Engineer: What surface does this nanobody cover? Its target is the bacterial small ribosomal subunit protein uS15.

Target sequence: MISKQEKKLLVKKYGKNEKDTGNAFVQVALLTHDIEKLKPHFQANPKDFHSRRGFLAKITQRKTLLAYLKKNDPETYLKCLEEFKLRK

Starting nanobody: QVQLVESGGGLVQSGDSLRLSCTASGRTSDFLWIGWYRQAPGKRRELVADITQKGKLNYADSVKGRFTISRDNTKDTVYLQMNSLKPEDTAVYYCNALDSESLDEYWGKGTQVTVSS

The predicted pose of the binder on its target:
């Protein structure tokens, strides 16, 4: 789980300002940060089924948001792929 | 593009054994996890067993001691050895995997296991 302080830094970095939490690019950044922090946990902790459900949900949320961006804002979509090193 | 193909299902009697196979084709990276779910008529799909990327094994409580999951190091195949089968093990068994790089989730079409009393 991202700390409150880390979230503020990411919103400021990728948004218009530190309150720009609804920005689609910012939301992809937050989801990506959470996903990457959780990956090593699931490589080593087979019994954490509750966290696995939350992990899969974050992956799905990011995919849905990227699909929305691909259709409605292709420039931001491509920025997401490049910035977060995601495959098309 | 990953395809998961299950085999080895069938009709057996209570107390019998079966071995299921799941072969993954088309992948270029490892899986964060790969394993088996099952779904009995009128019930939700439930995890049976899986293997994580670092080789950790995980089993549902209902199958511990009876089922063994393993992976073939020379092939992209995961096995589920099912011993001491019970009628409550009757279900469609689905292979499931999560690609470690793309994070795409894959499901096989399933193989029927029926255990008569």
């Amino acid at each position: 789980m991202i700390s409150k302080q880390e979230k503020k830094l990411l919103v400021k970095k990728y948004g218009k300002n530190e309150k720009d939490t609804g920005n689609a690019f910012v939301q992809v950044a937050l989801l990506t940060h959470d996903i990457e922090k959780l990956k090593p946990h699931f490589q080593a902790n087979p019994k954490d089924f509750h966290s696995r459900r939350g992990f899969l949900a974050k992956i799905t949320q990011r995919k849905t948001l990227l699909a929305y961006l691909k259709k409605n804002d292709p420039e931001t979509y491509l920025k997401c792929l490049e910035e977060f090193k995601l495959r098309k | 593009q990953v395809q998961l193909v299950e085999s080895g299902g069938g009709l057996v009697q209570s107390g019998d054994s079966l071995r299921l196979s799941c072969t993954a084709s088309g992948r270029t990276s490892d899986f964060l996890w790969i394993g088996w779910y099952r779904q009995a008529p009128g019930k939700r799909r439930e995890l049976v067993a899986d293997i994580t990327q670092k080789g950790k094994l995980n089993y549902a409580d209902s199958v511990k001691g009876r089922f063994t999951i393993s992976r073939d190091n020379t092939k992209d195949t995961v096995y589920l050895q099912m011993n001491s089968l019970k009628p409550e093990d009757t279900a469609v068994y689905y292979c499931n995997a999560l690609d470690s790089e793309s994070l795409d989730e894959y499901w096989g079409k399933g193989t029927q296991v029926t255990v008569s009393s």

Analyst: It covers a mostly helical face, where the target's hydrophobic F42, F49, F55, L56 and I59 lie among basic K39, R52 and K63, beside Q43 and the loop residue P46. All structures and outcomes here are computed, not measured. Numbering runs sequentially along each chain, without an antibody scheme. Each step edits the parent, meaning the best binder so far.

Engineer: Does the variant with F31L, L32N, W33F and S100K hold the target more tightly?

Analyst: Seemingly not; its predicted grip loosens sharply. It cannot be placed reliably, so its contacts are unknown. In the parent's CDR1, L32 meets target Q43 and F55, while W33 lies against target F42, R52, F55 and L56. A polar asparagine and a smaller ring may cover that patch poorly, though no edit is isolated.

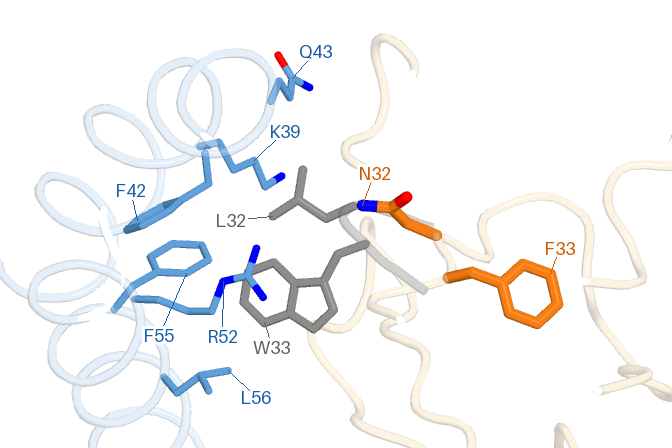
W33F and L32N overlaid on the parent's pose near target F42, R52 and F55, with old side chains gray, new ones orange and target residues blue. Dashes in these pictures mark polar contacts in a single prediction; the discussion ignores those that don't recur across predictions.

Engineer: Which direction does affinity move with L32I?

Analyst: Upward, in the prediction. Isoleucine keeps the contacts with target Q43 and F55 and adds K39 and F42. Branching closer to the backbone probably fits this helical surface better. Nearby, binder Q53 gains a backbone hydrogen bond with target Q43. This variant becomes the parent.

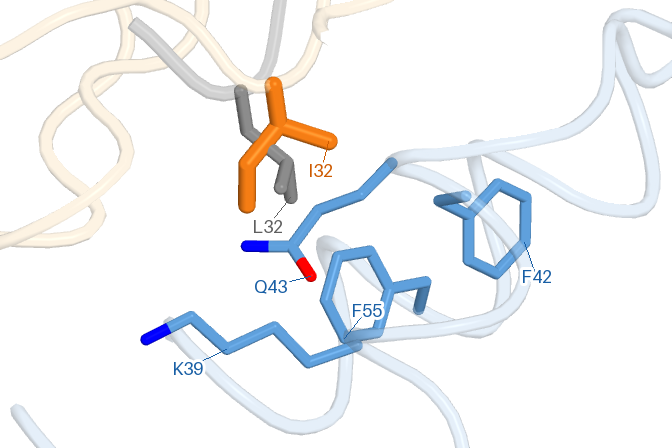
L32I beside target K39, F42, Q43 and F55.

Engineer: Would you expect T28I with D50T to loosen the hold?

Analyst: No, the modelled hold tightens, and both edits carry forward. In CDR2, position 50 trades a salt bridge with target R52 for a hydrogen bond and packing against it. Threonine may suit both the polar tip and the carbon stem of arginine. Position 28 has no lasting contact before or after, although its contribution cannot be excluded.

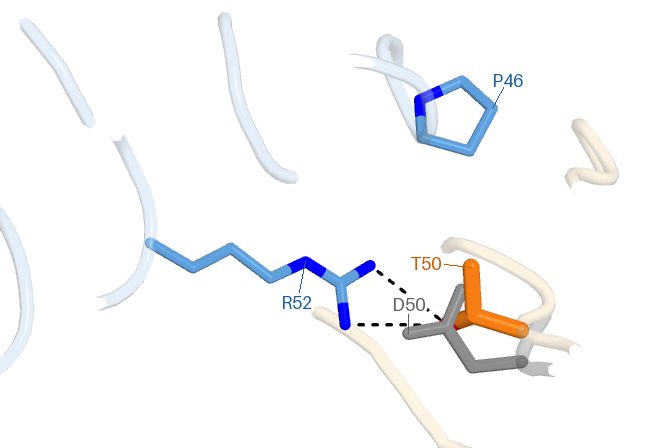
D50T beside target P46 and R52.

Engineer: Do I32L, L57H, L98V and S102M give a tighter grip?

Analyst: Apparently not; the computed grip is far weaker. Binder position 32 loses target K39, and the shorter valine at 98 loses target F55. Binder M102 reaches target R87, but binder L103, while gaining packing, loses its backbone hydrogen bond to target K63. Position 57 stays peripheral. The losses plausibly outweigh the gains.

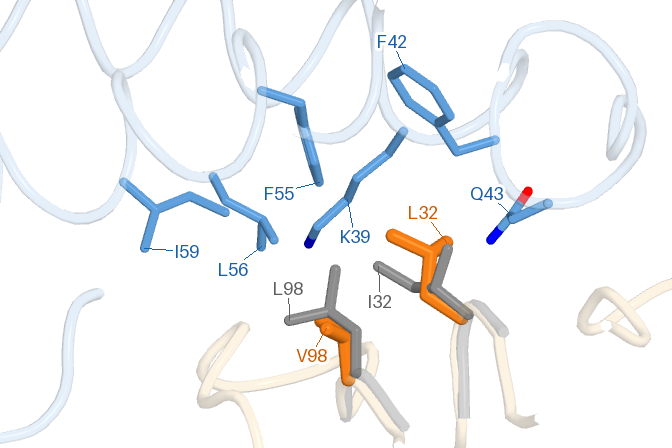
I32L and L98V among target K39, F42, F55 and L56.

Engineer: Where does K54P take the affinity?

Analyst: Nowhere much; predicted affinity stays put, and so does the parent. Proline still rests against target Q43 but gives up lysine's contact with target A44 and its backbone hydrogen bond with Q43, consistent with proline lacking an amide hydrogen. Those interactions seem dispensable, or offset by binder L103 reaching target K39.

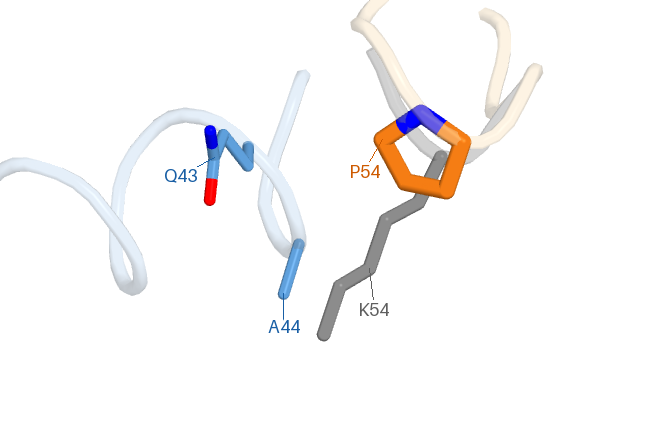
K54P beside target Q43 and A44.

Engineer: Should K54T, K56N, S102K and D104Q loosen the hold?

Analyst: Yes, the predicted hold loosens greatly, with no dependable binding position. The parent's K56 lies against target A44 and P46, and its D104 forms a salt bridge with target K63. Removing that negative charge while adding a lysine nearby could be costly, but the CDR2 edits may contribute too.

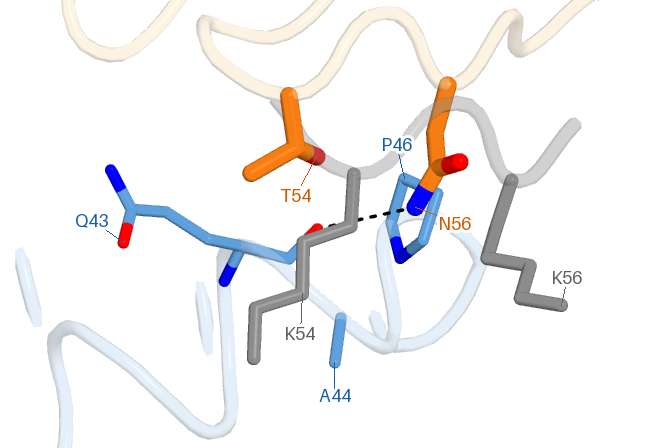
K54T and K56N near target Q43, A44 and P46.

Engineer: Does the variant with T50G and L103I hold on more tightly?

Analyst: Seemingly not; its modelled grip is much looser and its placement uncertain. Glycine removes the side chain that engages target R52. In CDR3, the parent's L103 touches target I59 and hydrogen-bonds through its backbone to target K63, an arrangement isoleucine might disturb. Either edit could be responsible.

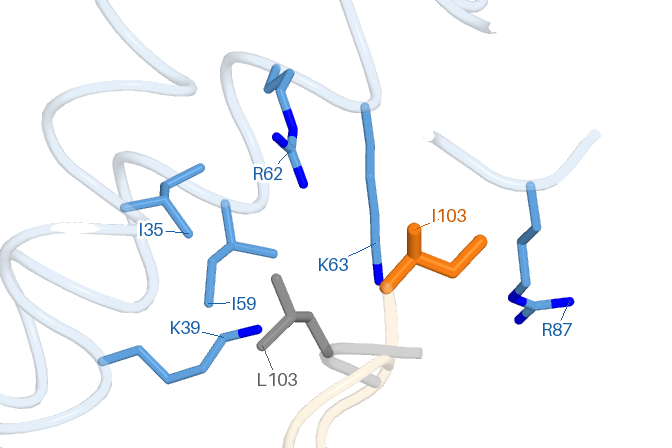
L103I overlaid on the parent's pose near target K39, I59 and K63.

Engineer: Which way does affinity go with S100D?

Analyst: Neither way; it is predicted to stay about level, and the parent stands. Both residues hydrogen-bond to target K39 through the backbone, which may explain why the added charge brings no evident benefit.

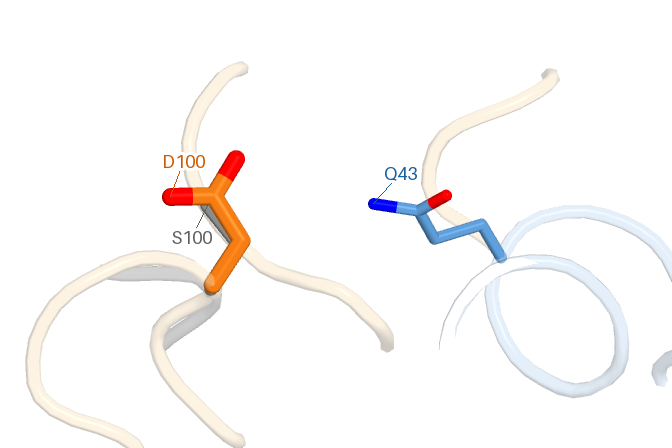
S100D with target Q43.

Engineer: Would you expect F31M, K54P, L57I and N58H to weaken the hold?

Analyst: No, the computed hold strengthens, making this the new parent. Histidine at 58 loses asparagine's hydrogen bond to the target P46 backbone, but keeps touching target P46 and K47 and adds F49. A ring against that phenylalanine is a plausible gain, though this step does not isolate it. Binder M31 makes no persistent contact, I57 only grazes the target, and K54P alone is roughly neutral.

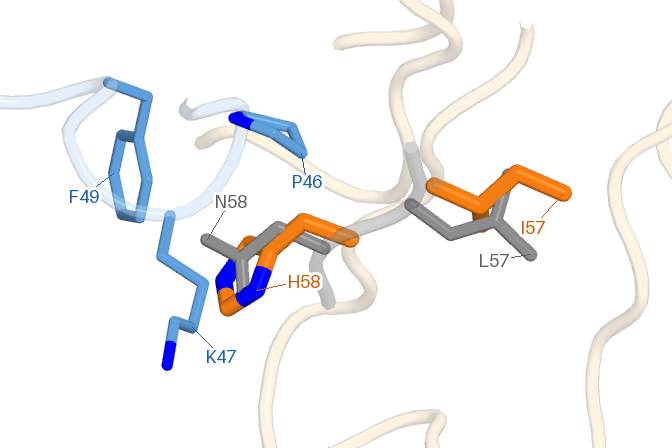
N58H and L57I near target P46, K47 and F49.

Engineer: Is the grip tighter with T50D and S100L?

Analyst: It seems not; the predicted grip loosens greatly. Aspartate restores the salt bridge to target R52 at the expense of threonine's packing. Leucine at 100 leans on target K39, but the backbone hydrogen bond there disappears. With the earlier D50T step, this suggests threonine suits position 50 better, although both comparisons include another edit.

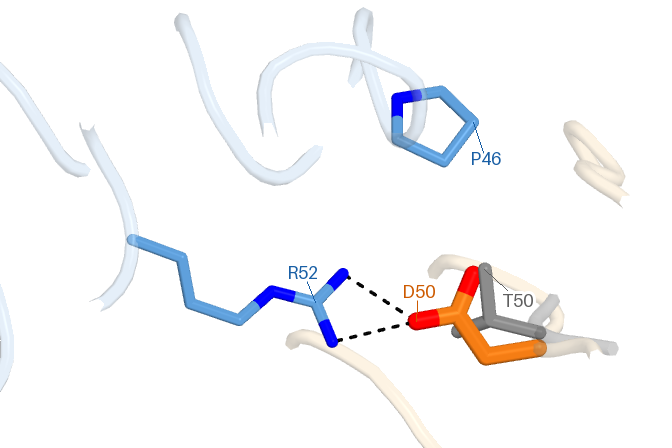
T50D beside target P46 and R52.

Engineer: In which direction do I32T and T52K move affinity?

Analyst: Steeply downward, by prediction, and no trustworthy arrangement emerges. Threonine at 32 offers less hydrophobic surface to target K39 and F42. The parent's T52 hydrogen-bonds to the target Q43 backbone and nestles against target P46, where a long, charged lysine may fit badly.

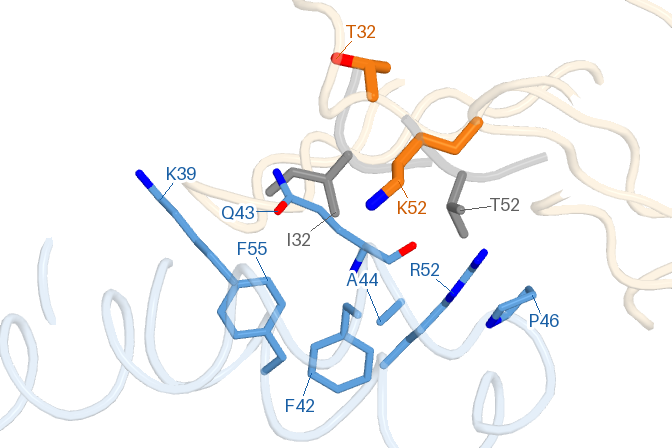
T52K and I32T overlaid on the parent's pose near target K39, F42, Q43 and P46.

Engineer: Would K56G with L103F loosen the hold?

Analyst: No, the expected hold is about unchanged, so neither is kept. Phenylalanine at 103 extends the packing from target K39 and I59 to I35, E36 and F55, but loses the backbone hydrogen bond to target K63. Glycine at 56 gives up target A44 and most contact with P46. These changes may cancel.

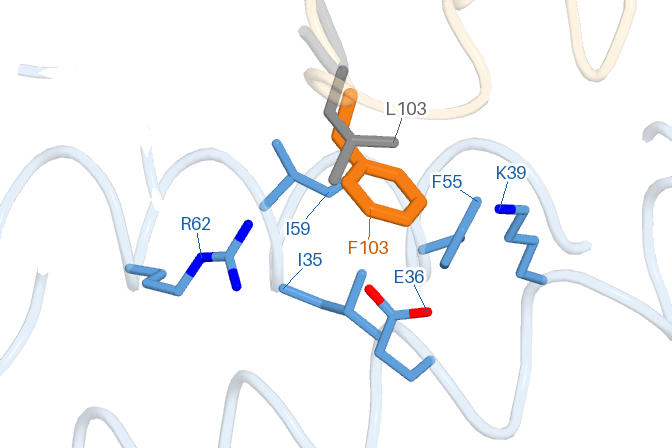
L103F among target I35, E36, K39, F55 and I59.

Engineer: Do L98F and D104Y make the binder hold more tightly?

Analyst: Apparently not; predicted binding is far weaker, and the complex is uncertain. The parent's L98 sits against target F55 and L56, where phenylalanine may be too bulky. Tyrosine at 104 cannot form the salt bridge with target K63. Their effects cannot be separated here.

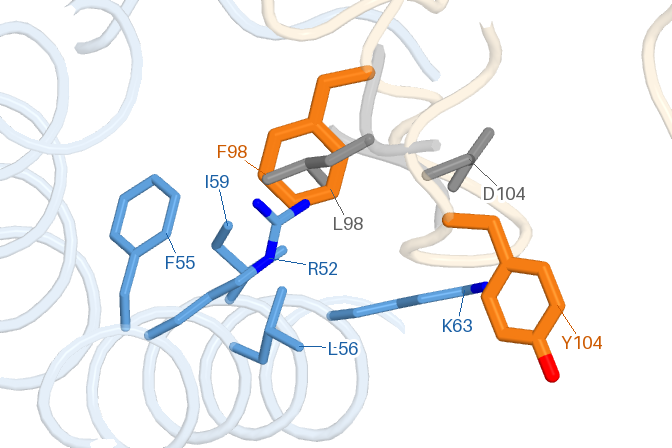
L98F and D104Y near target F55, L56 and K63.

Engineer: Where does affinity head with T50G, P54A, K56R and L103I?

Analyst: Far downward, as modelled, with no reliable contacts to explain it. Binder positions 54 and 56 normally border target Q43, A44 and P46. Changing them fails to rescue T50G with L103I, a pair that may again disrupt the fit at target R52 or I59.

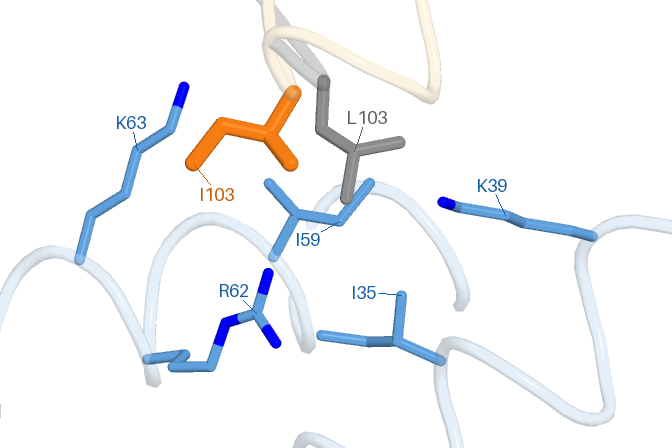
L103I overlaid on the parent's pose near target I35, I59 and K63.

Engineer: Would you expect T52W to loosen the grip?

Analyst: Yes, the predicted grip loosens drastically, leaving no credible placement. This edit stands alone, so position 52 is clearly sensitive. Tryptophan removes threonine's hydroxyl and probably crowds the space beside target Q43 and P46.

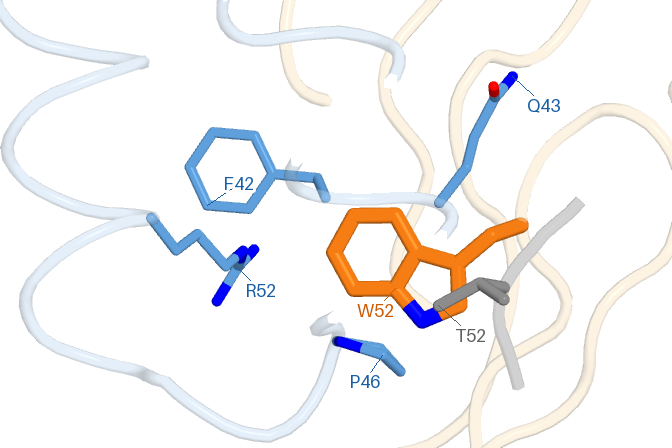
T52W among target F42, Q43, P46 and R52.

Engineer: Does the variant with I32L, W33F, T50D and Q53G hold more tightly?

Analyst: Seemingly not; its computed grip is far looser and its position unresolved. It reverses the retained edits at 32 and 50, shrinks the ring covering target F42, F55 and L56, and removes the glutamine that hydrogen-bonds to target Q43. Any of these could contribute.

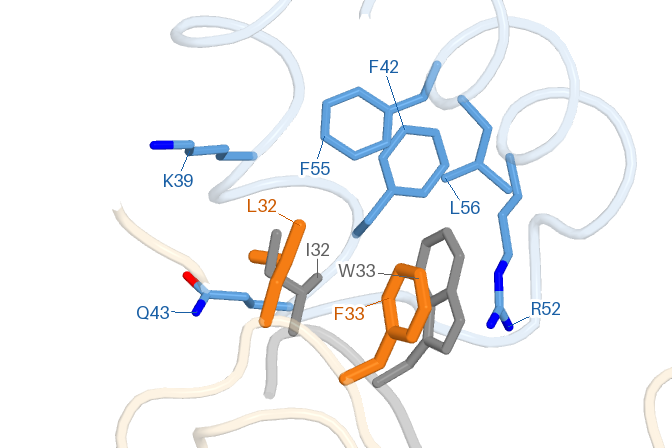
W33F and I32L near target F42, R52, F55 and L56.

Engineer: Which design comes out best overall?

Analyst: The one carrying T28I, F31M, L32I, D50T, K54P, L57I and N58H. It is predicted to bind far better than the starting nanobody, with a confidently modelled interface.

Final sequence: QVQLVESGGGLVQSGDSLRLSCTASGRISDMIWIGWYRQAPGKRRELVATITQPGKIHYADSVKGRFTISRDNTKDTVYLQMNSLKPEDTAVYYCNALDSESLDEYWGKGTQVTVSS

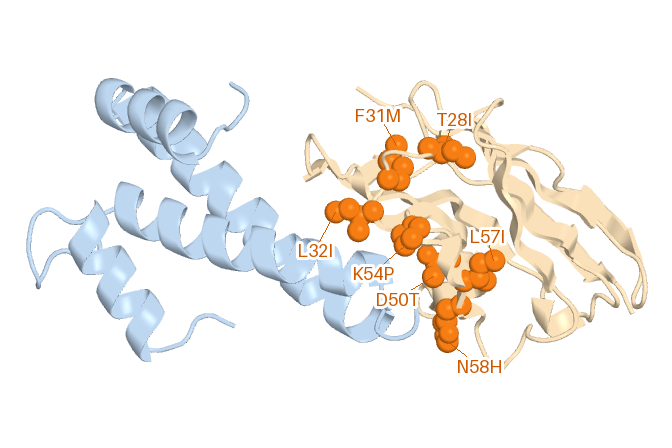
The final complex, with the target pale blue, the binder pale orange and side chains that differ from the start as orange spheres.

Engineer: What does this target want from a binder?

Analyst: In CDR1, the predictions favor isoleucine at 32 and tryptophan at 33 over the patch around target F42 and F55. In CDR2, they favor compact threonines at 50 and 52, facing target R52 and Q43, and histidine at 58 against target F49. In CDR3, the favored designs keep leucine at 98, a hydrophobic residue at 103 beside target I59, and aspartate at 104 opposite target K63. Binder positions 54 and 100 tolerate proline and aspartate, respectively.

Single edits give the firmest guidance: prefer isoleucine to leucine at 32, and avoid tryptophan's bulk at 52. Combined edits suggest, less certainly, avoiding polar residues at 32, a smaller ring at 33, glycine or aspartate at 50, a size change at 98 and loss of the charge at 104.